Q: What surface does this nanobody cover on its target, a VOC family virulence protein from a Gammaproteobacteria bacterium?

Target: MSLKDIDHVAIPIEHVDELLTFYEELGFRLNRDHAPNFYSVHLGDTKINFHAPSVWMSDRFTLRARDATPGCGDFCVVWEGTQDQLHGMLNQNKVPIVEGPVERDGAMAGGRRGMSTYVRDPDGNLIEFIRY

Starting binder: QVQLVESGGGVVQAGGSLRLSCAASGSTFSENVMAWYRQAPGNVRRLVAAISSSGGRTNYEDSVRGRFTISRDNAENTVSLQMNSLKPEDTAIYYCNVFLISSDMRYWSNSWGQGTQVTVSS

The two are predicted to dock like this:
């Protein structure tokens, strides 16, 4: 098979500075090299690309998800710590928990179940932390 | 190639109003998103407001929503920012911006005006 991994995903964003701070505080590595139009937040060998309003409001920038609007993101990342450490990190950053911990089917080892905790970022995107 | 010239900045008392204007010259103004950014001392340039090419869609930074209005006149190649209920926190250099993308989407760039100072005193 010639495919390997998801290299990146992309979403439009509205609350630019708040969103960048949110992801940086959660442990993502921020890239601003193409500010103020494009940003990315990196985790492991993957990233989430952010399209600022100047980009996603453009009728000329068509190489993006059709009809995507801020708040459309739904991502899951692996938390390698304990649940108590996760709750501590979220509480320290004043991030409310929307749901969890609950069991969910994850991707690791071909679909093992994990324990998931859900939050929302400043644009309302859904962020899931799964523990195995 | 697009050139942008801002006007309308100045000193105003808190609670007052200013109207910023940006005249664009050169290519396809009516096909591009236009925006206003601002930069306070010691900070990065931050988006204030953006307006789609047709004027049908707008985006505002939360701190200015309800107080500032972006508009455009494609016949005159101008974009404006009406700034009402000004606060000292609005003090900054305001920049007009256009996001330019090539027809094949291989290249993109920004064009910026020189900036106009807005100072809000109490």
């Amino acid at each position: 098979m010639s495919l390997k991994d998801i290299d990146h995903v992309a979403i439009p964003i509205e609350h630019v500075d708040e969103l960048l701070t949110f992801y940086e505080e959660l442990g993502f590595r921020l890239n601003r090299d193409h500010a103020p139009n494009f940003y990315s937040v990196h985790l492991g060998d993957t990233k989430i690309n952010f399209h600022a309003p100047s980009v996603w409001m453009s009728d000329r920038f068509t190489l993006r998800a059709r009809d995507a609007t801020p708040g459309c993101g739904d991502f899951c990342v692996v938390w390698e710590g304990t649940q108590d450490q996760l709750h501590g990190m979220l509480n320290q950053n004043k991030v409310p928990i929307v749901e969890g911990p609950v069991e969910r089917d994850g991707a690791m080892a071909g679909g093992r179940r994990g324990m998931s905790t859900y939050v929302r970022d400043p644009d309302g995107n859904l962020i899931e932390f799964i523990r195995y | 190639q697009v050139q942008l010239v801002e006007s309308g900045g100045g000193v105003v008392q808190a609670g007052g109003s200013l109207r910023l204007s940006c005249a664009a010259s050169g290519s396809t103004f009516s096909e591009n998103v236009m925006a206003w950014y601002r930069q306070a001392p010691g900070n990065v340039r931050r988006l204030v407001a953006a307006i789609s090419s047709s004027g049908g869609r707008t985006n505002y930074e939360d701190s200015v929503r309800g107080r500032f209005t972006i508009s455009r006149d494609n016949a005159e190649n101008t974009v404006s920012l009406q700034m009402n209920s000004l606060k000292p926190e609005d003090t900054a250099i305001y920049y007009c911006n256009v996001f330019l993308i090539s027809s094949d989407m291989r290249y993109w760039s920004n064009s910026w005006g020189q900036g106009t100072q807005v100072t809000v005193s109490s």

A: It covers a short target helix, Pro53 to Met57, the following loop through Leu63, and patches around Asp17 and Phe38. Numbering is sequential along each chain, not an antibody scheme. All structures and effects on binding here are computed predictions, not measurements.

Q: What does the first step, p.Arg57Lys/p.Met105Leu, do to the binder?

A: Arg57 in CDR2 rests on target Met57, and Met105 in CDR3 on target Phe61, Thr62 and Leu63. Predicted affinity holds steady, so the start remains the running best. Both replacements only graze those partners, suggesting that this packing contributes little.

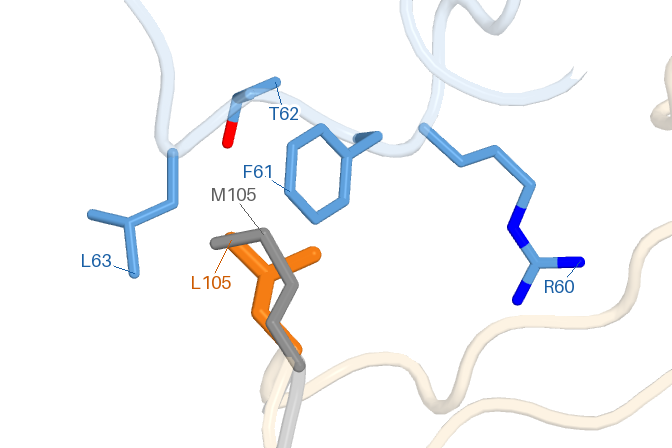
Binder p.Met105Leu, old side chain gray and new orange, beside target Arg60 through Leu63 in blue. Throughout, dashed lines are the polar contacts of just the one model drawn; the discussion ignores those that don't recur across predictions.

Q: What about p.Ser54Asn/p.Asp104Thr?

A: Neither binder residue, Ser54 in CDR2 or Asp104 in CDR3, has a steady contact. The pair is favored by the calculation and becomes the running best. Asn54 stays free, Thr104 meets target Leu63, and binder Ser103 gains backbone hydrogen bonds to target Thr62. Threonine plausibly suits a leucine neighbor better than charged aspartate does, though neither swap is tested alone.

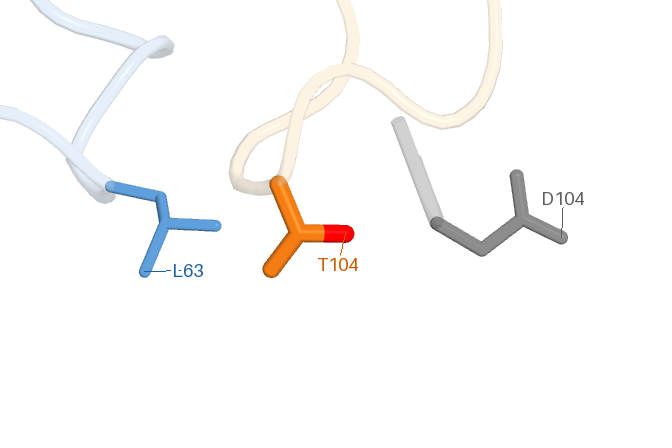
Binder p.Asp104Thr near target Leu63, with the old binder laid onto the new pose.

Q: And p.Glu31Asp/p.Met105Pro?

A: Glu31 in CDR1 grazes target Arg60, while Met105 now lies against target Phe38 and Phe61. The calculation sees little difference, and neither swap is kept. Asp31 forms a salt bridge with target Arg60, perhaps offsetting the packing that Pro105 gives up.

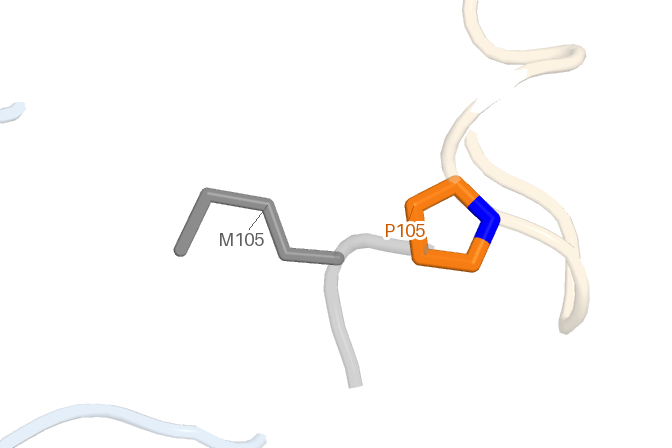
Binder p.Met105Pro, with the old binder laid onto the new pose and no target residue close enough to draw.

Q: How does p.Asn32Lys/p.Trp108Ile fare?

A: Asn32 in CDR1 brushes target Arg60, and Trp108 in CDR3 sits against target His34 and Phe38. Predicted affinity falls, so the pair is dropped. Lys32 finds no partner, and Ile108 keeps only target Phe38, probably being too small to span both rings.

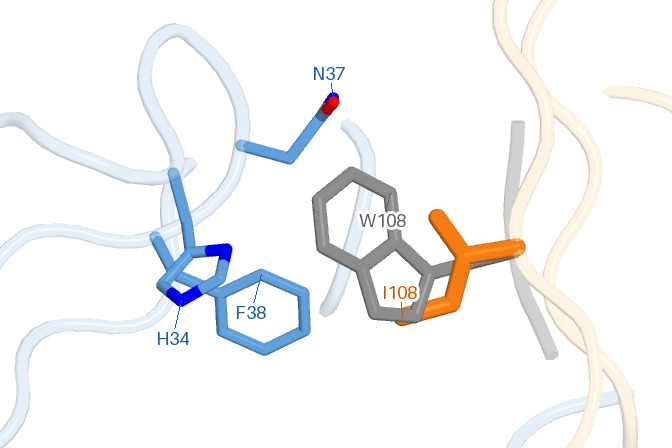
Binder p.Trp108Ile beside target His34, Asn37 and Phe38.

Q: What happens with p.Arg57Lys/p.Ser102Thr?

A: Arg57 leans on target Trp56 and Met57, and Ser102 in CDR3 skims target Arg60 and Phe61. The computed result is a tie, leaving the running best in place. Both new residues touch only lightly, so arginine's packing looks dispensable.

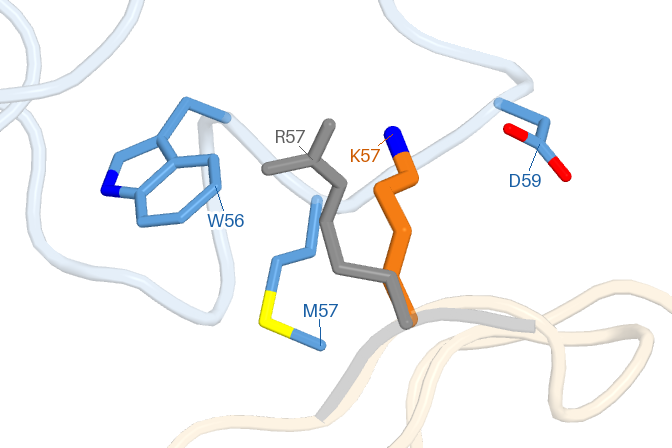
Binder p.Arg57Lys beside target Trp56, Met57 and Asp59.

Q: And p.Ser103Pro/p.Met105Leu, both in CDR3?

A: Ser103 bonds backbone to backbone with target Thr62 and Leu63, and Met105 contacts target Phe38 and Phe61. Predicted affinity is about the same, and neither swap stays. These contacts all survive, presumably because proline retains the backbone carbonyl and leucine is similarly hydrophobic to methionine.

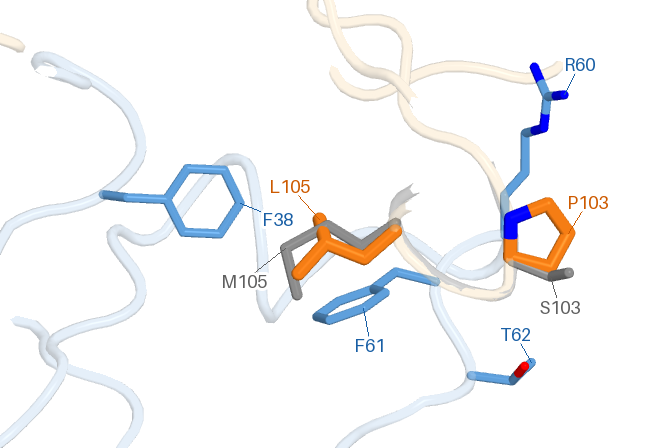
Binder p.Ser103Pro/p.Met105Leu with target Phe38, Arg60, Phe61 and Thr62.

Q: What comes of p.Ser53His/p.Ser102Trp?

A: Ser53 in CDR2 hydrogen-bonds to target Asp59, and Ser102 skims target Arg60 and Phe61. This step is computed to be unfavorable and is discarded. His53 keeps its bond, but Trp102 has no steady contact and binder Ser103 loses its backbone bonds. The bulky tryptophan may displace the loop.

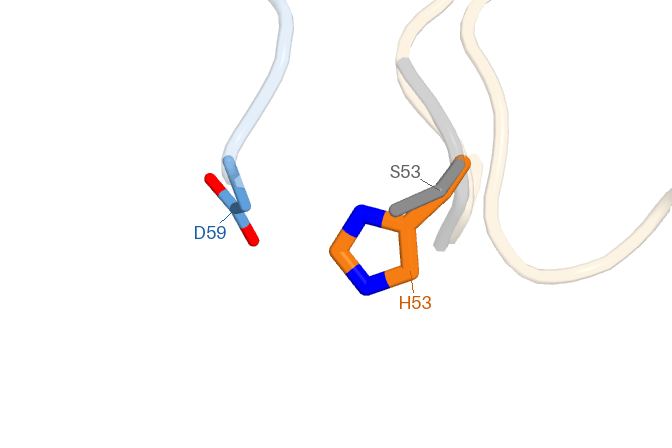
Binder p.Ser53His beside target Asp59.

Q: How about p.Asn54Asp/p.Ile101Leu?

A: Binder Asn54 has no steady partner, while Ile101 in CDR3 rests on target Phe61. The calculation disfavors the pair, so it is dropped. Asp54 remains free and Leu101 adds contact with target Arg60, but binder Ser103's backbone bonds vanish. Leucine's different branching may shift CDR3.

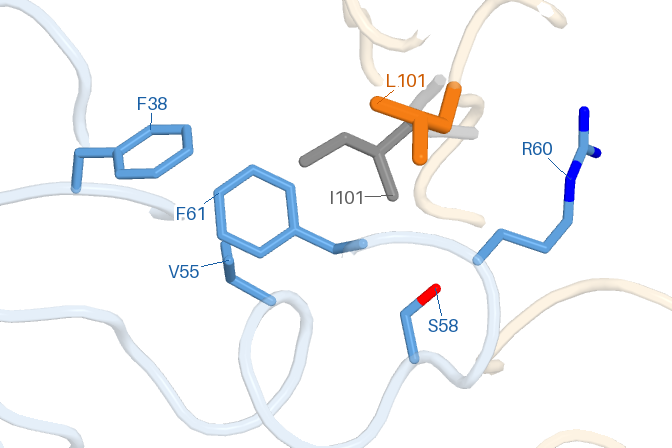
Binder p.Ile101Leu among target Phe38, Val55, Ser58, Arg60 and Phe61.

Q: What does p.Thr58Ala/p.Phe99Leu do?

A: Thr58 in CDR2 hardly reaches target Met57, and Phe99 in CDR3 nestles against target Asn37, Ser54 and Val55. Predicted binding stays level, and the running best stands. Both replacements keep those contacts, suggesting that position 99 does not require a ring.

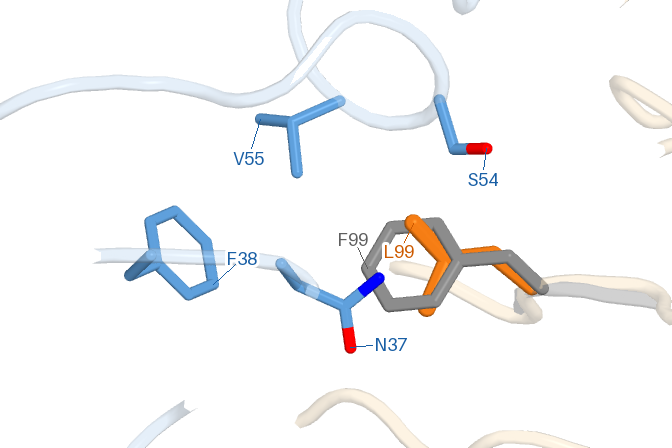
Binder p.Phe99Leu among target Asn37, Phe38, Ser54 and Val55.

Q: And p.Ser52Thr/p.Ser103Asn?

A: Ser52 in CDR2 grazes target Met57, and Ser103 pairs with the target backbone at Thr62 and Leu63. The step is computed to be neutral and is not kept. Thr52 settles against target Met57, while Asn103 bonds to target Arg60, Thr62 and Leu63, apparently trading one hydrogen-bond network for a comparable one.

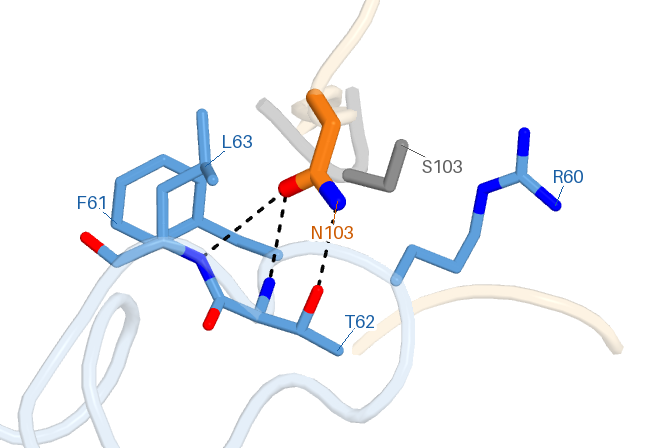
Binder p.Ser103Asn beside target Arg60 through Leu63.

Q: What about p.Phe99Asn/p.Tyr107Met?

A: Phe99 contacts target Asn37, Ser54 and Val55, and Tyr107 in CDR3 brushes target Arg60. Predicted affinity falls sharply, and both swaps are discarded. Asn99 hydrogen-bonds to target Asn37 but loses the packing, Met107 has no steady contact, and binder Ser103 releases target Thr62. Since leucine was tolerated at 99, lost hydrophobic bulk is a likely cause.

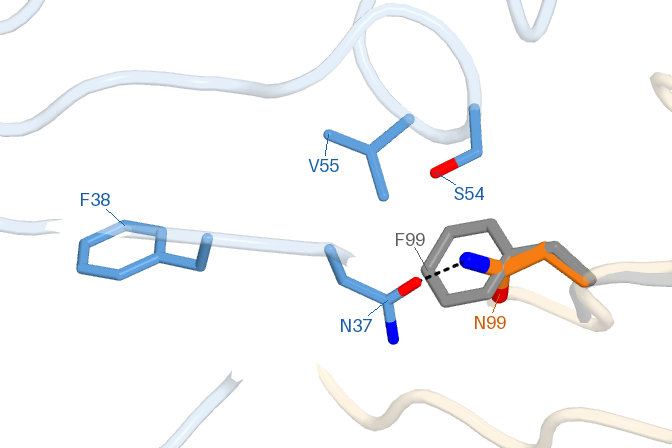
Binder p.Phe99Asn among target Asn37, Phe38, Ser54 and Val55.

Q: How does p.Asn32Ala/p.Arg57Lys fare?

A: Asn32 brushes target Arg60, and Arg57 leans on target Trp56 and Met57. Predicted affinity rises, making this the running best. Ala32 has no steady contact, but Lys57 forms a salt bridge with target Asp59, binder Glu31 regains one with target Arg60, and binder Asn59 bonds to target Glu14. Lysine brought no gain in earlier pairings, so alanine may help the loops settle.

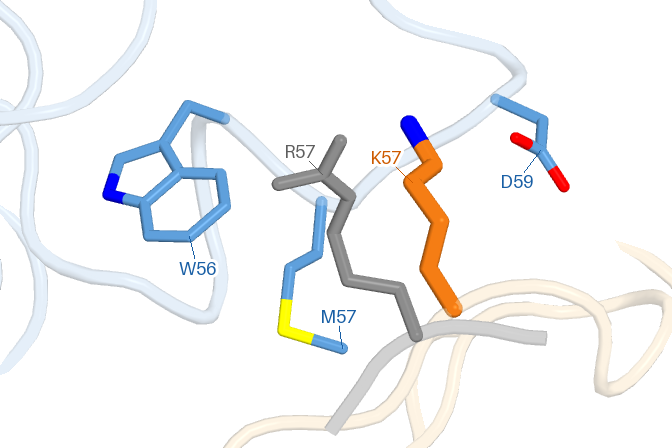
Binder p.Arg57Lys with target Trp56, Met57 and Asp59.

Q: What does p.Ser103Pro/p.Met105Leu do on this background?

A: Ser103 still pairs with target Thr62 and Leu63, and Met105 touches target Phe38 and Phe61. Again the calculation is indifferent, and neither swap stays. Those contacts persist, and Pro103's added touch on target Arg60 seems to count for little.

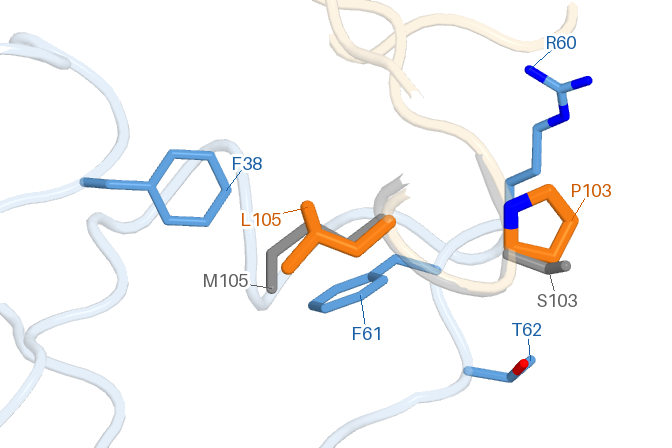
Binder p.Ser103Pro/p.Met105Leu beside target Phe38, Arg60, Phe61 and Thr62.

Q: And p.Ile101Met/p.Tyr107Trp?

A: Ile101 rests on target Phe61, and Tyr107 now hydrogen-bonds to target Arg60. With predicted affinity essentially unchanged, the running best stands. Flexible Met101 also reaches target Val55 and Ser58, while Trp107 lies against target Arg60. Extra packing may balance the lost bond.

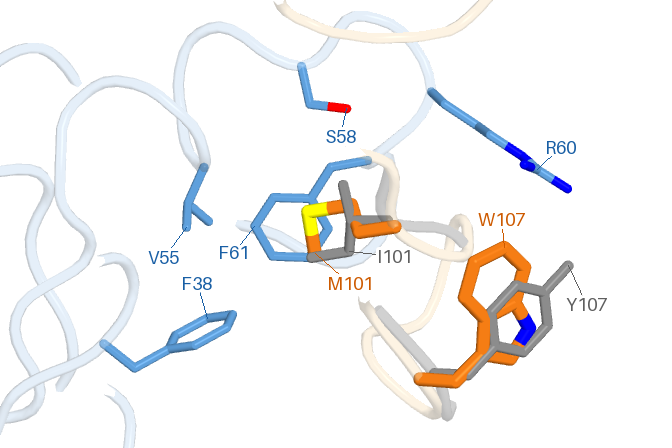
Binder p.Ile101Met/p.Tyr107Trp among target Phe38, Val55, Ser58, Arg60 and Phe61.

Q: What comes of p.Ile101Tyr/p.Trp108Met?

A: Ile101 contacts target Phe61, and Trp108 spans target His34 and Phe38. The pair is strongly disfavored by the calculation and is dropped. Tyr101 touches target Arg60 and Phe61, Met108 misses target His34, and binder Ser103's backbone pairing disappears. Crowding at 101 and lost aromatic surface at 108 could both contribute.

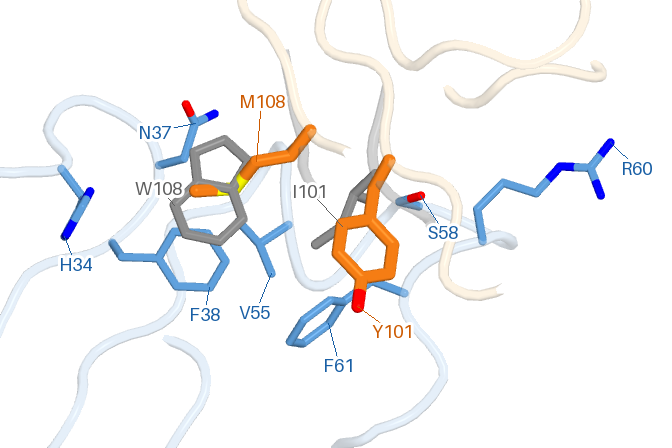
Binder p.Ile101Tyr/p.Trp108Met with target residues including His34, Phe38, Arg60 and Phe61.

Q: How about p.Ile101Val/p.Ser103Gly?

A: Ile101 and Ser103 together hold the target loop at Phe61, Thr62 and Leu63. The step is computed to be highly unfavorable and is discarded. Val101 touches target Arg60 and Phe61, but Gly103 loses the backbone pairing. Glycine may leave CDR3 too flexible to maintain it.

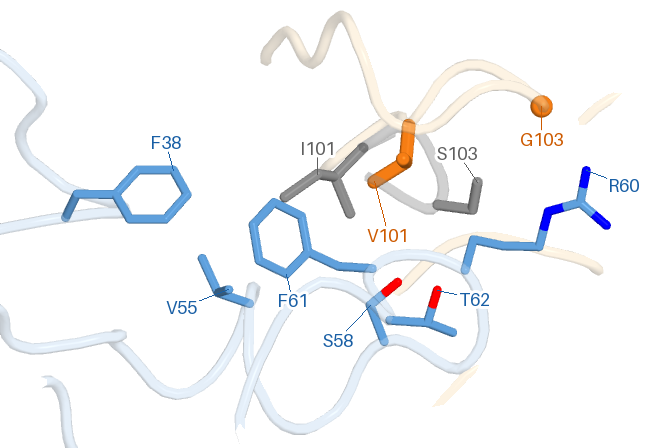
Binder p.Ile101Val/p.Ser103Gly with target residues including Arg60, Phe61 and Thr62.

Q: What happens with p.Lys57Leu/p.Arg106Ser?

A: Lys57 touches target Met57 and forms a salt bridge with target Asp59, while Arg106 in CDR3 has no steady partner. Predicted affinity scarcely moves, and neither swap is kept. Leu57 only grazes target Met57 and Ser106 stays free, so the bridge appears nonessential.

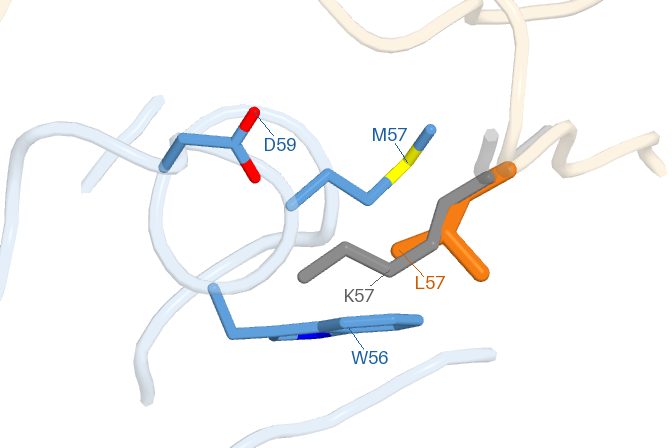
Binder p.Lys57Leu beside target Trp56, Met57 and Asp59.

Q: And p.Val33Arg/p.Asn59Arg?

A: Val33 in CDR1 sits against target Ser54, Met57 and Ser58. Asn59 in CDR2 bonds to target Glu14 and touches target Pro53 and Met57. Predicted affinity falls steeply, and the pair is dropped. The binder cannot be placed reliably, so its new contacts are unknown. Two long, charged side chains may simply not fit against the helix.

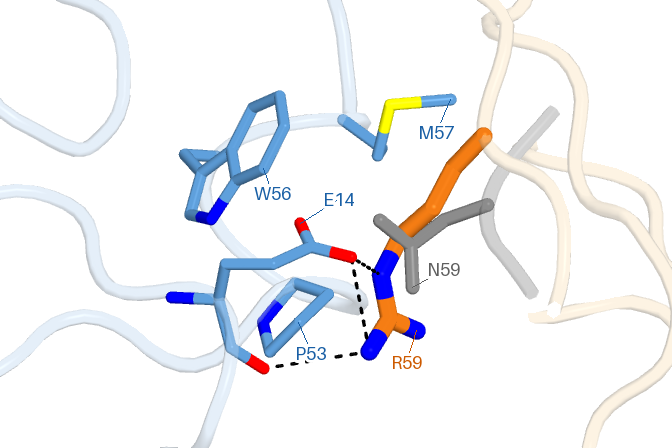
Binder p.Asn59Arg with target Glu14, Pro53, Trp56 and Met57.

Q: Which design is best overall?

A: The one carrying p.Asn32Ala/p.Ser54Asn/p.Arg57Lys/p.Asp104Thr. The calculation favors it far above the start, and its interface is predicted with confidence.

Final binder: QVQLVESGGGVVQAGGSLRLSCAASGSTFSEAVMAWYRQAPGNVRRLVAAISSNGGKTNYEDSVRGRFTISRDNAENTVSLQMNSLKPEDTAIYYCNVFLISSTMRYWSNSWGQGTQVTVSS

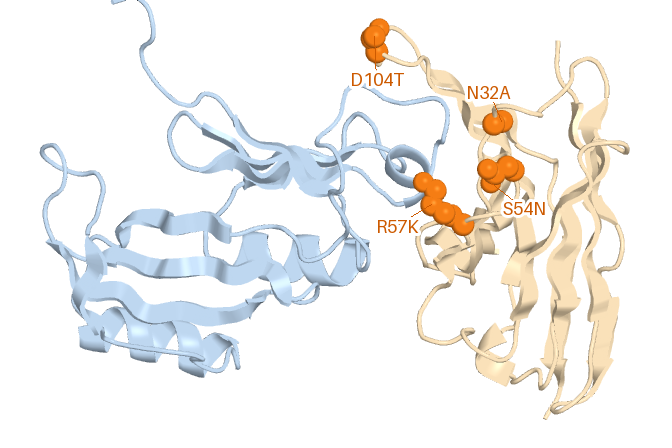
The whole final complex, target pale blue and binder pale orange, with side chains that differ from the start as orange spheres.

Q: What does this target want from a binder?

A: The predictions favor a CDR3 that hydrogen-bonds to the target backbone at Thr62 and Leu63, using serine, proline or asparagine at binder position 103, with threonine at 104. They also favor hydrophobic binder side chains: phenylalanine or leucine at 99 against the helix, isoleucine or methionine at 101 against target Phe61, and tryptophan at 108 across target His34 and Phe38. Binder positions 57 and 105 are more forgiving.

The framework, never varied here, adds modelled salt bridges from Arg46 and Arg65 to target Asp17 and Glu14, and sets Tyr37 and Trp112 against target Pro36.

In the binder, the predictions argue against asparagine at 99, leucine, valine or tyrosine at 101, tryptophan at 102, glycine at 103, smaller residues at 108, and arginines at 33 and 59. Each warning is an inference from paired swaps, but many share a theme: extra side-chain contacts do not appear to make up for losing the hydrogen bonds to the target loop.